# Nanobody replacements at a mixed-charge site on HicA

The site on the bacterial protein HicA posed a problem of mixed chemistry. Its strands and helices placed basic, acidic and hydrophobic side chains close together, so a binder had to cover nonpolar surface without burying unpaired charges.

Target sequence: MNSKQKKTLVAVFKDPVSGTIEWAALENLLVAAGANVIEGNGSRVKFEKDGIIASFHLPHPNKEAKRYQVRDAREFLTQIGVEP

Starting nanobody sequence: EVQLVESGGGLVQPGGSLTLSCAASGSGLIIDEMAWYRQAPGKKRELVAGITDGGNTKYMDSVKGRFTISRDNAKNSVYLQMNSLRAEDTAVYYCTAEVKRRLSGLYLRYWGQGTLVTVSS

Co-folded model of the target and the binder:
């Protein structure tokens, strides 16, 4: 995990939940944390580790992850044992 | 707890057909994707076909045009129609369902016990 991804990890765990995290940064963090990417049809993407699945519907045209998506990513990272 | 029950496996000649069925047991289930995987002896488990709750499908290349996945959301069931079967389709077939965890944005993938399909002359 590089320094940019570590900064993203810290940002994901901040309260109140961030609305400024770019989706691309969140995706890179989840992959760096060891998740497998499972692409769905259309704008859906899934991340899986140890049978735990976080499913996201990508917002177009926005580049930032929505706050509820950051919250779901935080829960996923916690469940797979990844914290800042 | 969630259980998946497969049926429909068996012995069939090359060129034949089978229909696999799988039902998820439990009340109040929110199920995203249901899918079929297969594993032949000495090989890795591989995705055969998947279908979302909205009906979007995906297939591995070698089964496109021969296999059709379908789903009945009211019965929490998924089906695999297998036509023009070949010897290389011989495997144990596993049903999966991605079920939403209570009070969570996350899902868990559940697996059935498997049903054997043998394609032999």
């Amino acid at each position: 995990m590089n320094s940019k991804q570590k900064k993203t990890l810290v940002a994901v765990f901040k309260d109140p939940v961030s609305g400024t995290i770019e989706w691309a940064a969140l995706e890179n963090l989840l992959v760096a944390a060891g998740a497998n990417v499972i692409e769905g049809n259309g704008s859906r993407v899934k991340f899986e580790k140890d049978g735990i699945i976080a499913s996201f519907h990508l917002p177009h045209p926005n580049k930032e992850a929505k706050r509820y998506q950051v919250r779901d990513a935080r829960e996923f990272l916690t469940q797979i044992g990844v914290e800042p | 707890e969630v259980q998946l029950v497969e049926s429909g496996g068996g012995l069939v000649q090359p060129g034949g057909s089978l229909t696999l069925s799988c039902a998820a047991s439990g009340s109040g289930l929110i199920i995203d994707e249901m899918a079929w995987y297969r594993q032949a002896p000495g090989k890795k488990r591989e995705l055969v076909a998947g279908i979302t709750d909205g009906g979007n499908t995906k297939y591995m290349d070698s089964v496109k045009g021969r296999f059709t996945i379908s789903r009945d959301n009211a019965k929490n069931s998924v089906y695999l129609q297998m036509n023009s079967l070949r010897a290389e389709d011989t495997a144990v077939y596993y049903c999966t369902a991605e079920v939403k965890r209570r009070l969570s944005g996350l899902y868990l993938r559940y697996w059935g016990q498997g049903t054997l399909v043998t394609v032999s002359s």

All structures and binding outcomes here were computed, and none was checked by experiment. Residues are numbered sequentially along each chain, not by an antibody scheme. Each mutant was compared with the parent sequence, meaning the best design at that point.

## Y107N and R109V

In the binder's CDR3, Y107 and R109 made backbone hydrogen bonds to target I53 and G51, respectively, and Y107 also packed against that isoleucine. Scored against the target, the mutant showed a large loss in predicted affinity. No reliable complex emerged, leaving the cause unresolved.

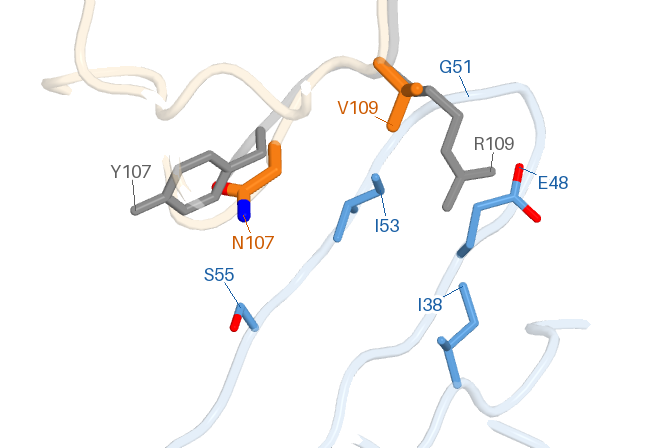
Y107N and R109V overlaid on the parent pose near target G51 and I53, with old side chains gray, new ones orange and target residues blue. These views use one predicted model apiece and draw its polar contacts as dashes; a bond that most other predictions lack is treated as absent in the text.

## E98D, G105R and L106W

Within CDR3, E98 contacted target K46 and I53, G105 grazed target D72 and E75, and L106 nestled against target A54, E75 and F76. Per the model, these replacements probably impaired recognition severely. The mutant had no dependable pose. Tryptophan may have been too bulky, although its effect was not isolated.

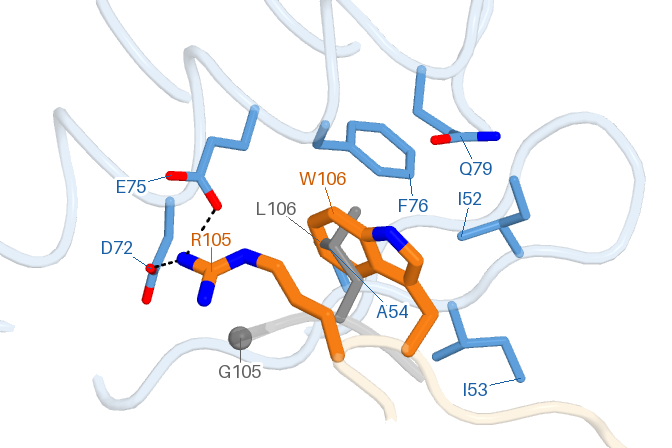
L106W and G105R near target A54, D72, E75 and F76.

## D53I, G105R and R109I

Binder D53, in CDR2, had no steady target contact, G105 skimmed target D72 and E75, and R109 bonded to the backbone of target G51. The predicted effect was to strengthen binding, and this mutant became the parent sequence.

R105 formed a salt bridge with target D72, while I109 kept the backbone bond and packed against target G51 and I53. Elsewhere, binder K58 gained a hydrogen bond to target E39, and binder D32 lost its bridge to target K46. The new charge pair plausibly helped, but no replacement could be credited alone.

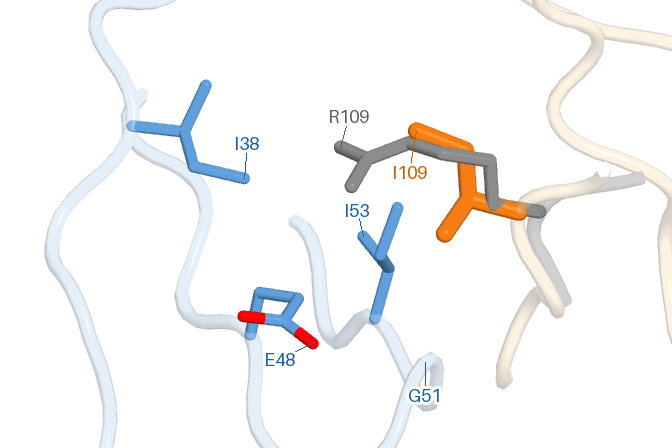
R109I near target I38, E48, G51 and I53.

## E98R, L106I and Y107F

Binder E98 paired with target K46, L106 lay against target I52, A54, E75, F76 and Q79, and Y107 bonded to the backbone of target I53. The mutant was expected to bind far less avidly than the parent sequence. It could not be placed reliably. Repulsion between R98 and the target lysine was one possible cause.

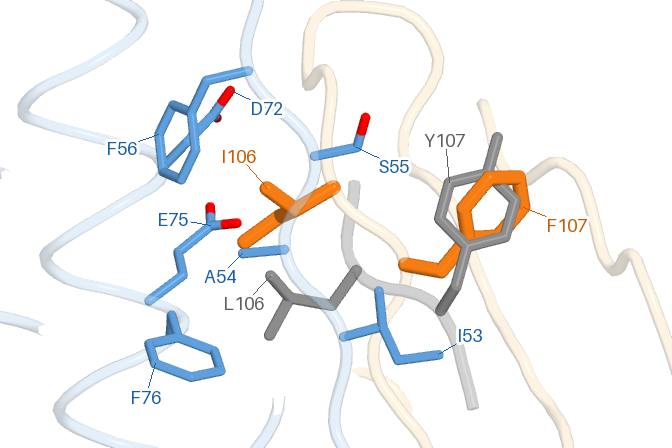
L106I and Y107F near target I53, A54, E75 and F76.

## R105S and L106I

Binder R105 bridged to target D72, and L106 occupied the patch around target A54 and F76. The modelled grip loosened sharply, with no credible pose. Serine removed the charge and isoleucine moved a branch closer to the backbone, so either could have disturbed the fit.

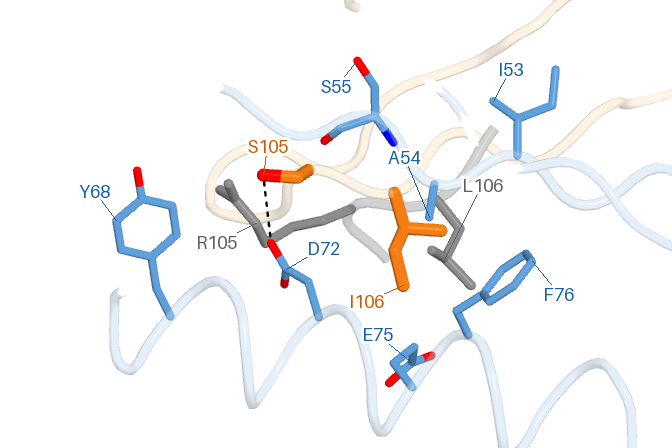
R105S and L106I near target A54, Y68, D72 and F76.

## S104R and L108S

In CDR3, S104 hydrogen-bonded to target E75, and L108 rested on target I52. With these replacements, binding was predicted to be compromised. R104 found no steady partner, S108 only brushed the target, and binder R101 lost its hydrogen bond to target Q79. A positive charge near the acidic helix was apparently not enough to secure a salt bridge.

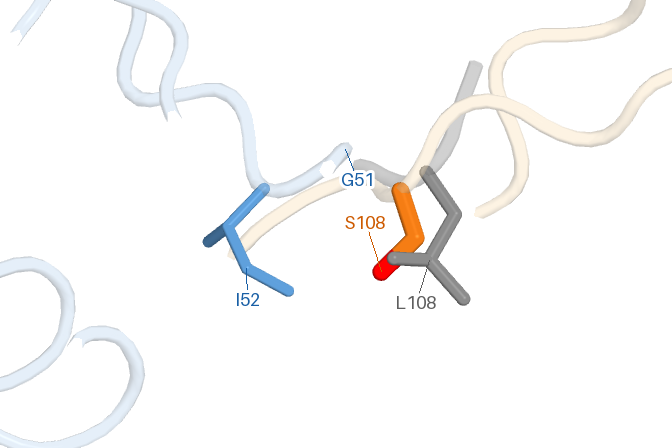
L108S beside target G51 and I52.

## E98D and Y107M

Binder E98 formed a salt bridge with target K46, while Y107 held target I53 through the backbone. Scoring indicated essentially no change in predicted affinity, and the parent sequence was kept. D98 and M107 preserved those interactions, suggesting that a shorter acid sufficed and that the backbone bond needed no aromatic ring.

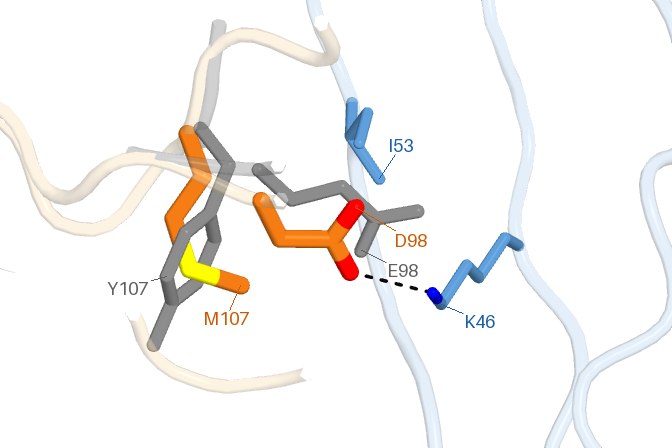
E98D and Y107M beside target K46 and I53.

## N56S and Y107W

N56, in the binder's CDR2, lightly touched target N41, and Y107 shared a backbone bond with target I53. According to the model, recognition probably stayed intact, and neither replacement was adopted. S56 hydrogen-bonded to target N41 and W107 packed against target I53, but binder I109 lost its packing there. Gains and losses may have cancelled.

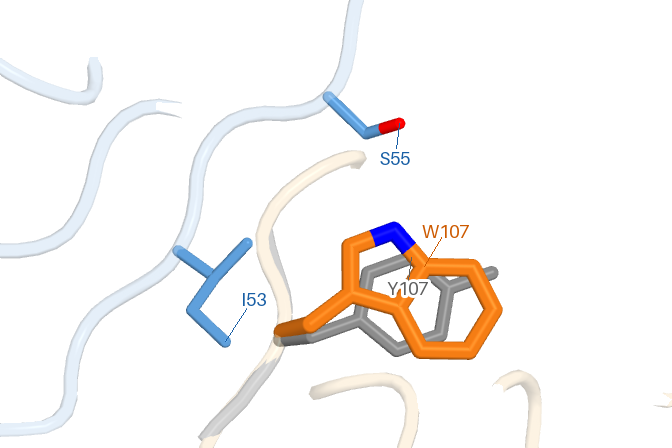
Y107W beside target I53 and S55.

## D32W and I109N

D32, in the binder's CDR1, made only glancing contact with target K46, while I109 lay against target G51 and I53. The computed effect was to weaken binding greatly. No trustworthy pose remained. Exchanging an acid for a large ring near basic target residues may have hurt, as may the loss of nonpolar packing.

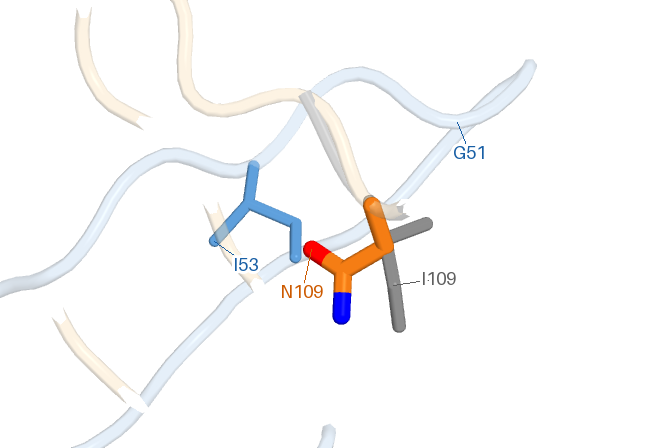
I109N overlaid on the parent pose beside target G51 and I53.

## N56Q and L106H

Binder N56 grazed target N41, and L106 sat between the target's strand and helix, contacting A54 and F76 among others. This mutant was predicted to bind much less avidly than the parent sequence. Its placement was uncertain, but a polar imidazole was plausibly a poor substitute for leucine.

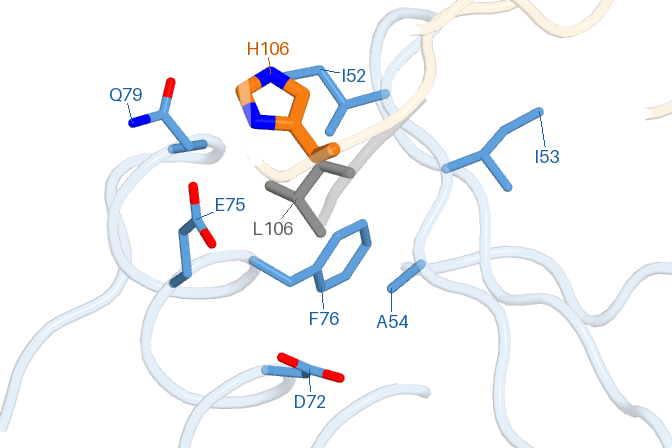
L106H overlaid on the parent pose near target I52, A54, F76 and Q79.

## L106Y and L108I

Both binder leucines touched target I52, with L106 also reaching the helix. The predicted grip slackened markedly, and no convincing complex formed. As in the earlier mutants that replaced L106, a shape mismatch there seemed likely, although L108I could have contributed.

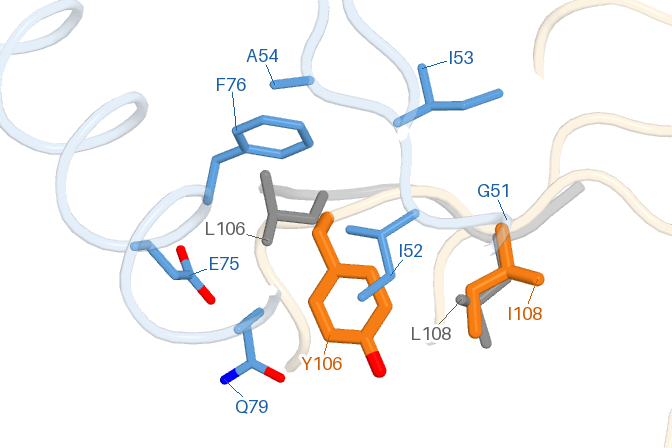
L106Y and L108I overlaid on the parent pose near target I52, A54 and F76.

## I53D and L108D

The binder's own I53 had no lasting target contact, and L108 packed against target I52. With both replaced, binding was predicted to improve. This became the parent sequence, with the starting aspartate restored at binder position 53.

D53 still lacked a steady partner, and D108 only skimmed target G51 and I52. However, binder D32 regained salt bridges to target R44 and K46, and Y107 again packed against target I53. Contacts at the replaced positions did not explain the gain, which may have been indirect.

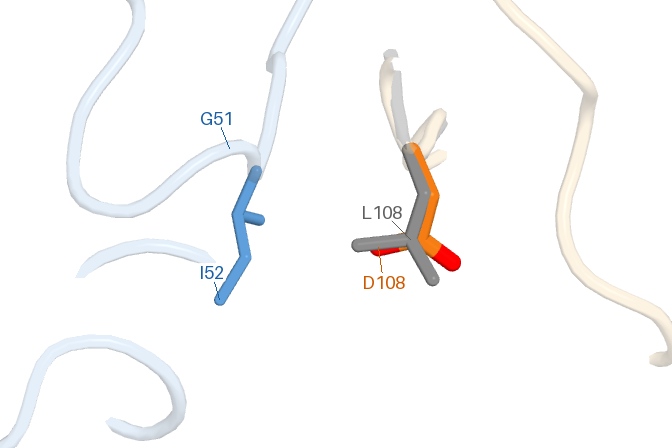
L108D beside target G51 and I52.

## S104H and Y107V

Binder S104 hydrogen-bonded to target E75, and Y107 both bonded to and packed against target I53. Against the target, the mutant registered a large drop in computed affinity. H104 and V107 retained those contacts, though binder D32 lost its bridge to target K46. The contacts did not readily account for so large a drop.

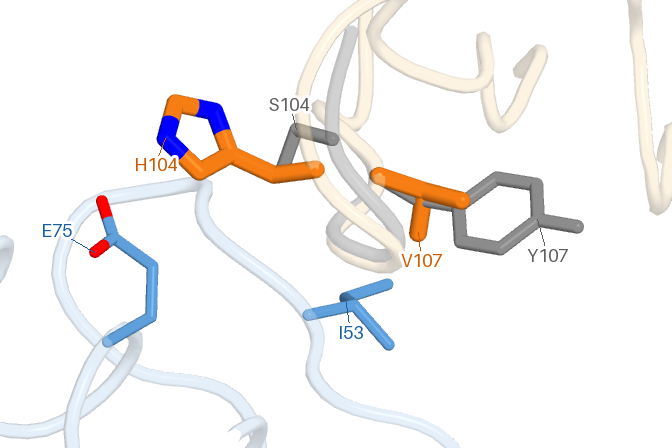
S104H and Y107V beside target E75 and I53.

## D32Y, R101S and R105F

Binder D32 paired with target R44 and K46, R101 in CDR3 hydrogen-bonded to target Q79, and R105 engaged target Y68 and D72. The model suggested badly impaired recognition. It gave no reliable pose, possibly because charge pairs were removed from both the basic and acidic parts of the site.

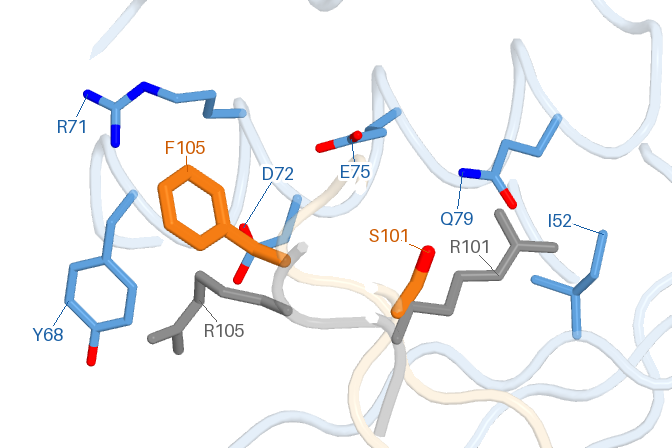
R101S and R105F near target Y68, D72 and Q79.

## N56S and S104N

Binder N56 now rested against target N41, and S104 bonded to target E75. The replacements left predicted binding about as it was and were not carried forward. S56 and N104 hydrogen-bonded to those same partners, suggesting that either position could accommodate another small polar residue.

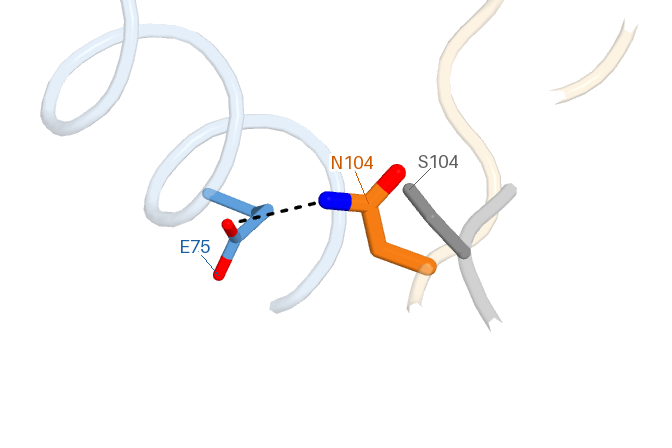
S104N beside target E75.

## R101Q and I109R

Binder R101 hydrogen-bonded to target Q79, and I109 touched target G51 and bonded to its backbone. The mutant was expected to bind more avidly than the parent sequence, which it replaced.

Q101 kept the bond to target Q79. The restored R109 kept its backbone bond, packed along target E48, G51 and I53, and formed a salt bridge with E48. Binder S104 lost its hydrogen bond and Y107 its packing. The new bridge may have helped, but R109 had lacked it in the starting design, so any benefit probably depended on the surrounding replacements.

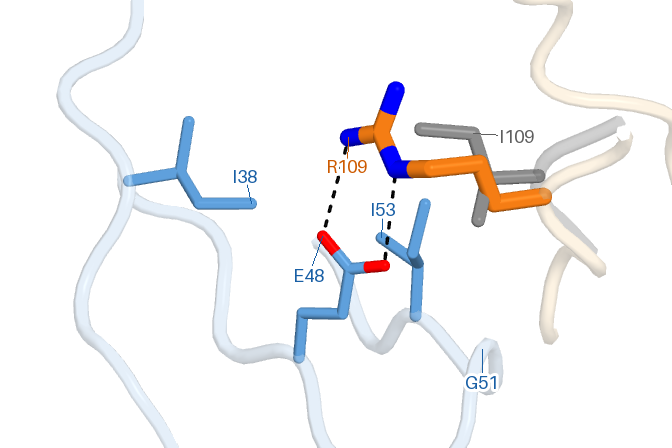
I109R near target I38, E48, G51 and I53.

## R101Q, G105R and L108D together

That last mutant was the best overall. It differed from the start by R101Q, G105R and L108D, had a confidently modelled interface, and was predicted to bind far better.

Final sequence: EVQLVESGGGLVQPGGSLTLSCAASGSGLIIDEMAWYRQAPGKKRELVAGITDGGNTKYMDSVKGRFTISRDNAKNSVYLQMNSLRAEDTAVYYCTAEVKQRLSRLYDRYWGQGTLVTVSS

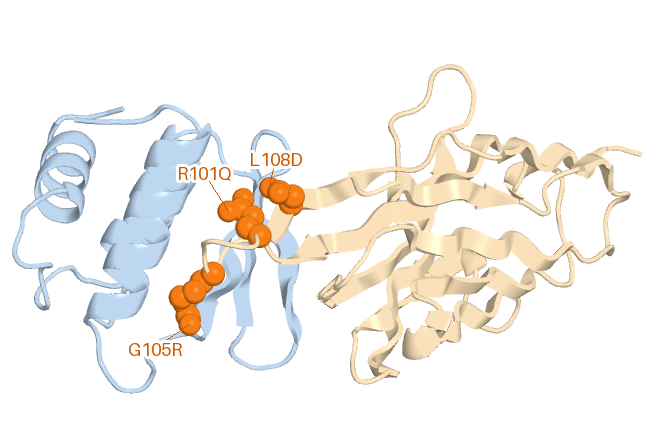
The final complex, with HicA pale blue, the binder pale orange, and the R101Q, G105R and L108D side chains as orange spheres.

The predictions favored a hydrophobic CDR3 anchor flanked by matched charges. Binder L106 covered target A54, E75, F76 and Q79, while the backbone at binder positions 107 and 109 paired with target I53 and G51. Acids at binder positions 32, 33 and 98 met target K46, with D32 also reaching R44. Arginines at 105 and 109 met target D72 and E48, and glutamine at 101 sufficed for target Q79.

In the combinations tested, the binder tolerated aspartate at 98, methionine or tryptophan at 107, and small polar residues at 56 and 104, and it needed no hydrophobic side chain at 108. The predictions disfavored mutants with aromatics at 32, arginine at 98, arginine or histidine at 104, or asparagine or valine at 107, though none of these was tested alone. The most consistent warning concerned L106: every mutant that replaced it, always alongside other changes, lost a reliable pose, even with isoleucine.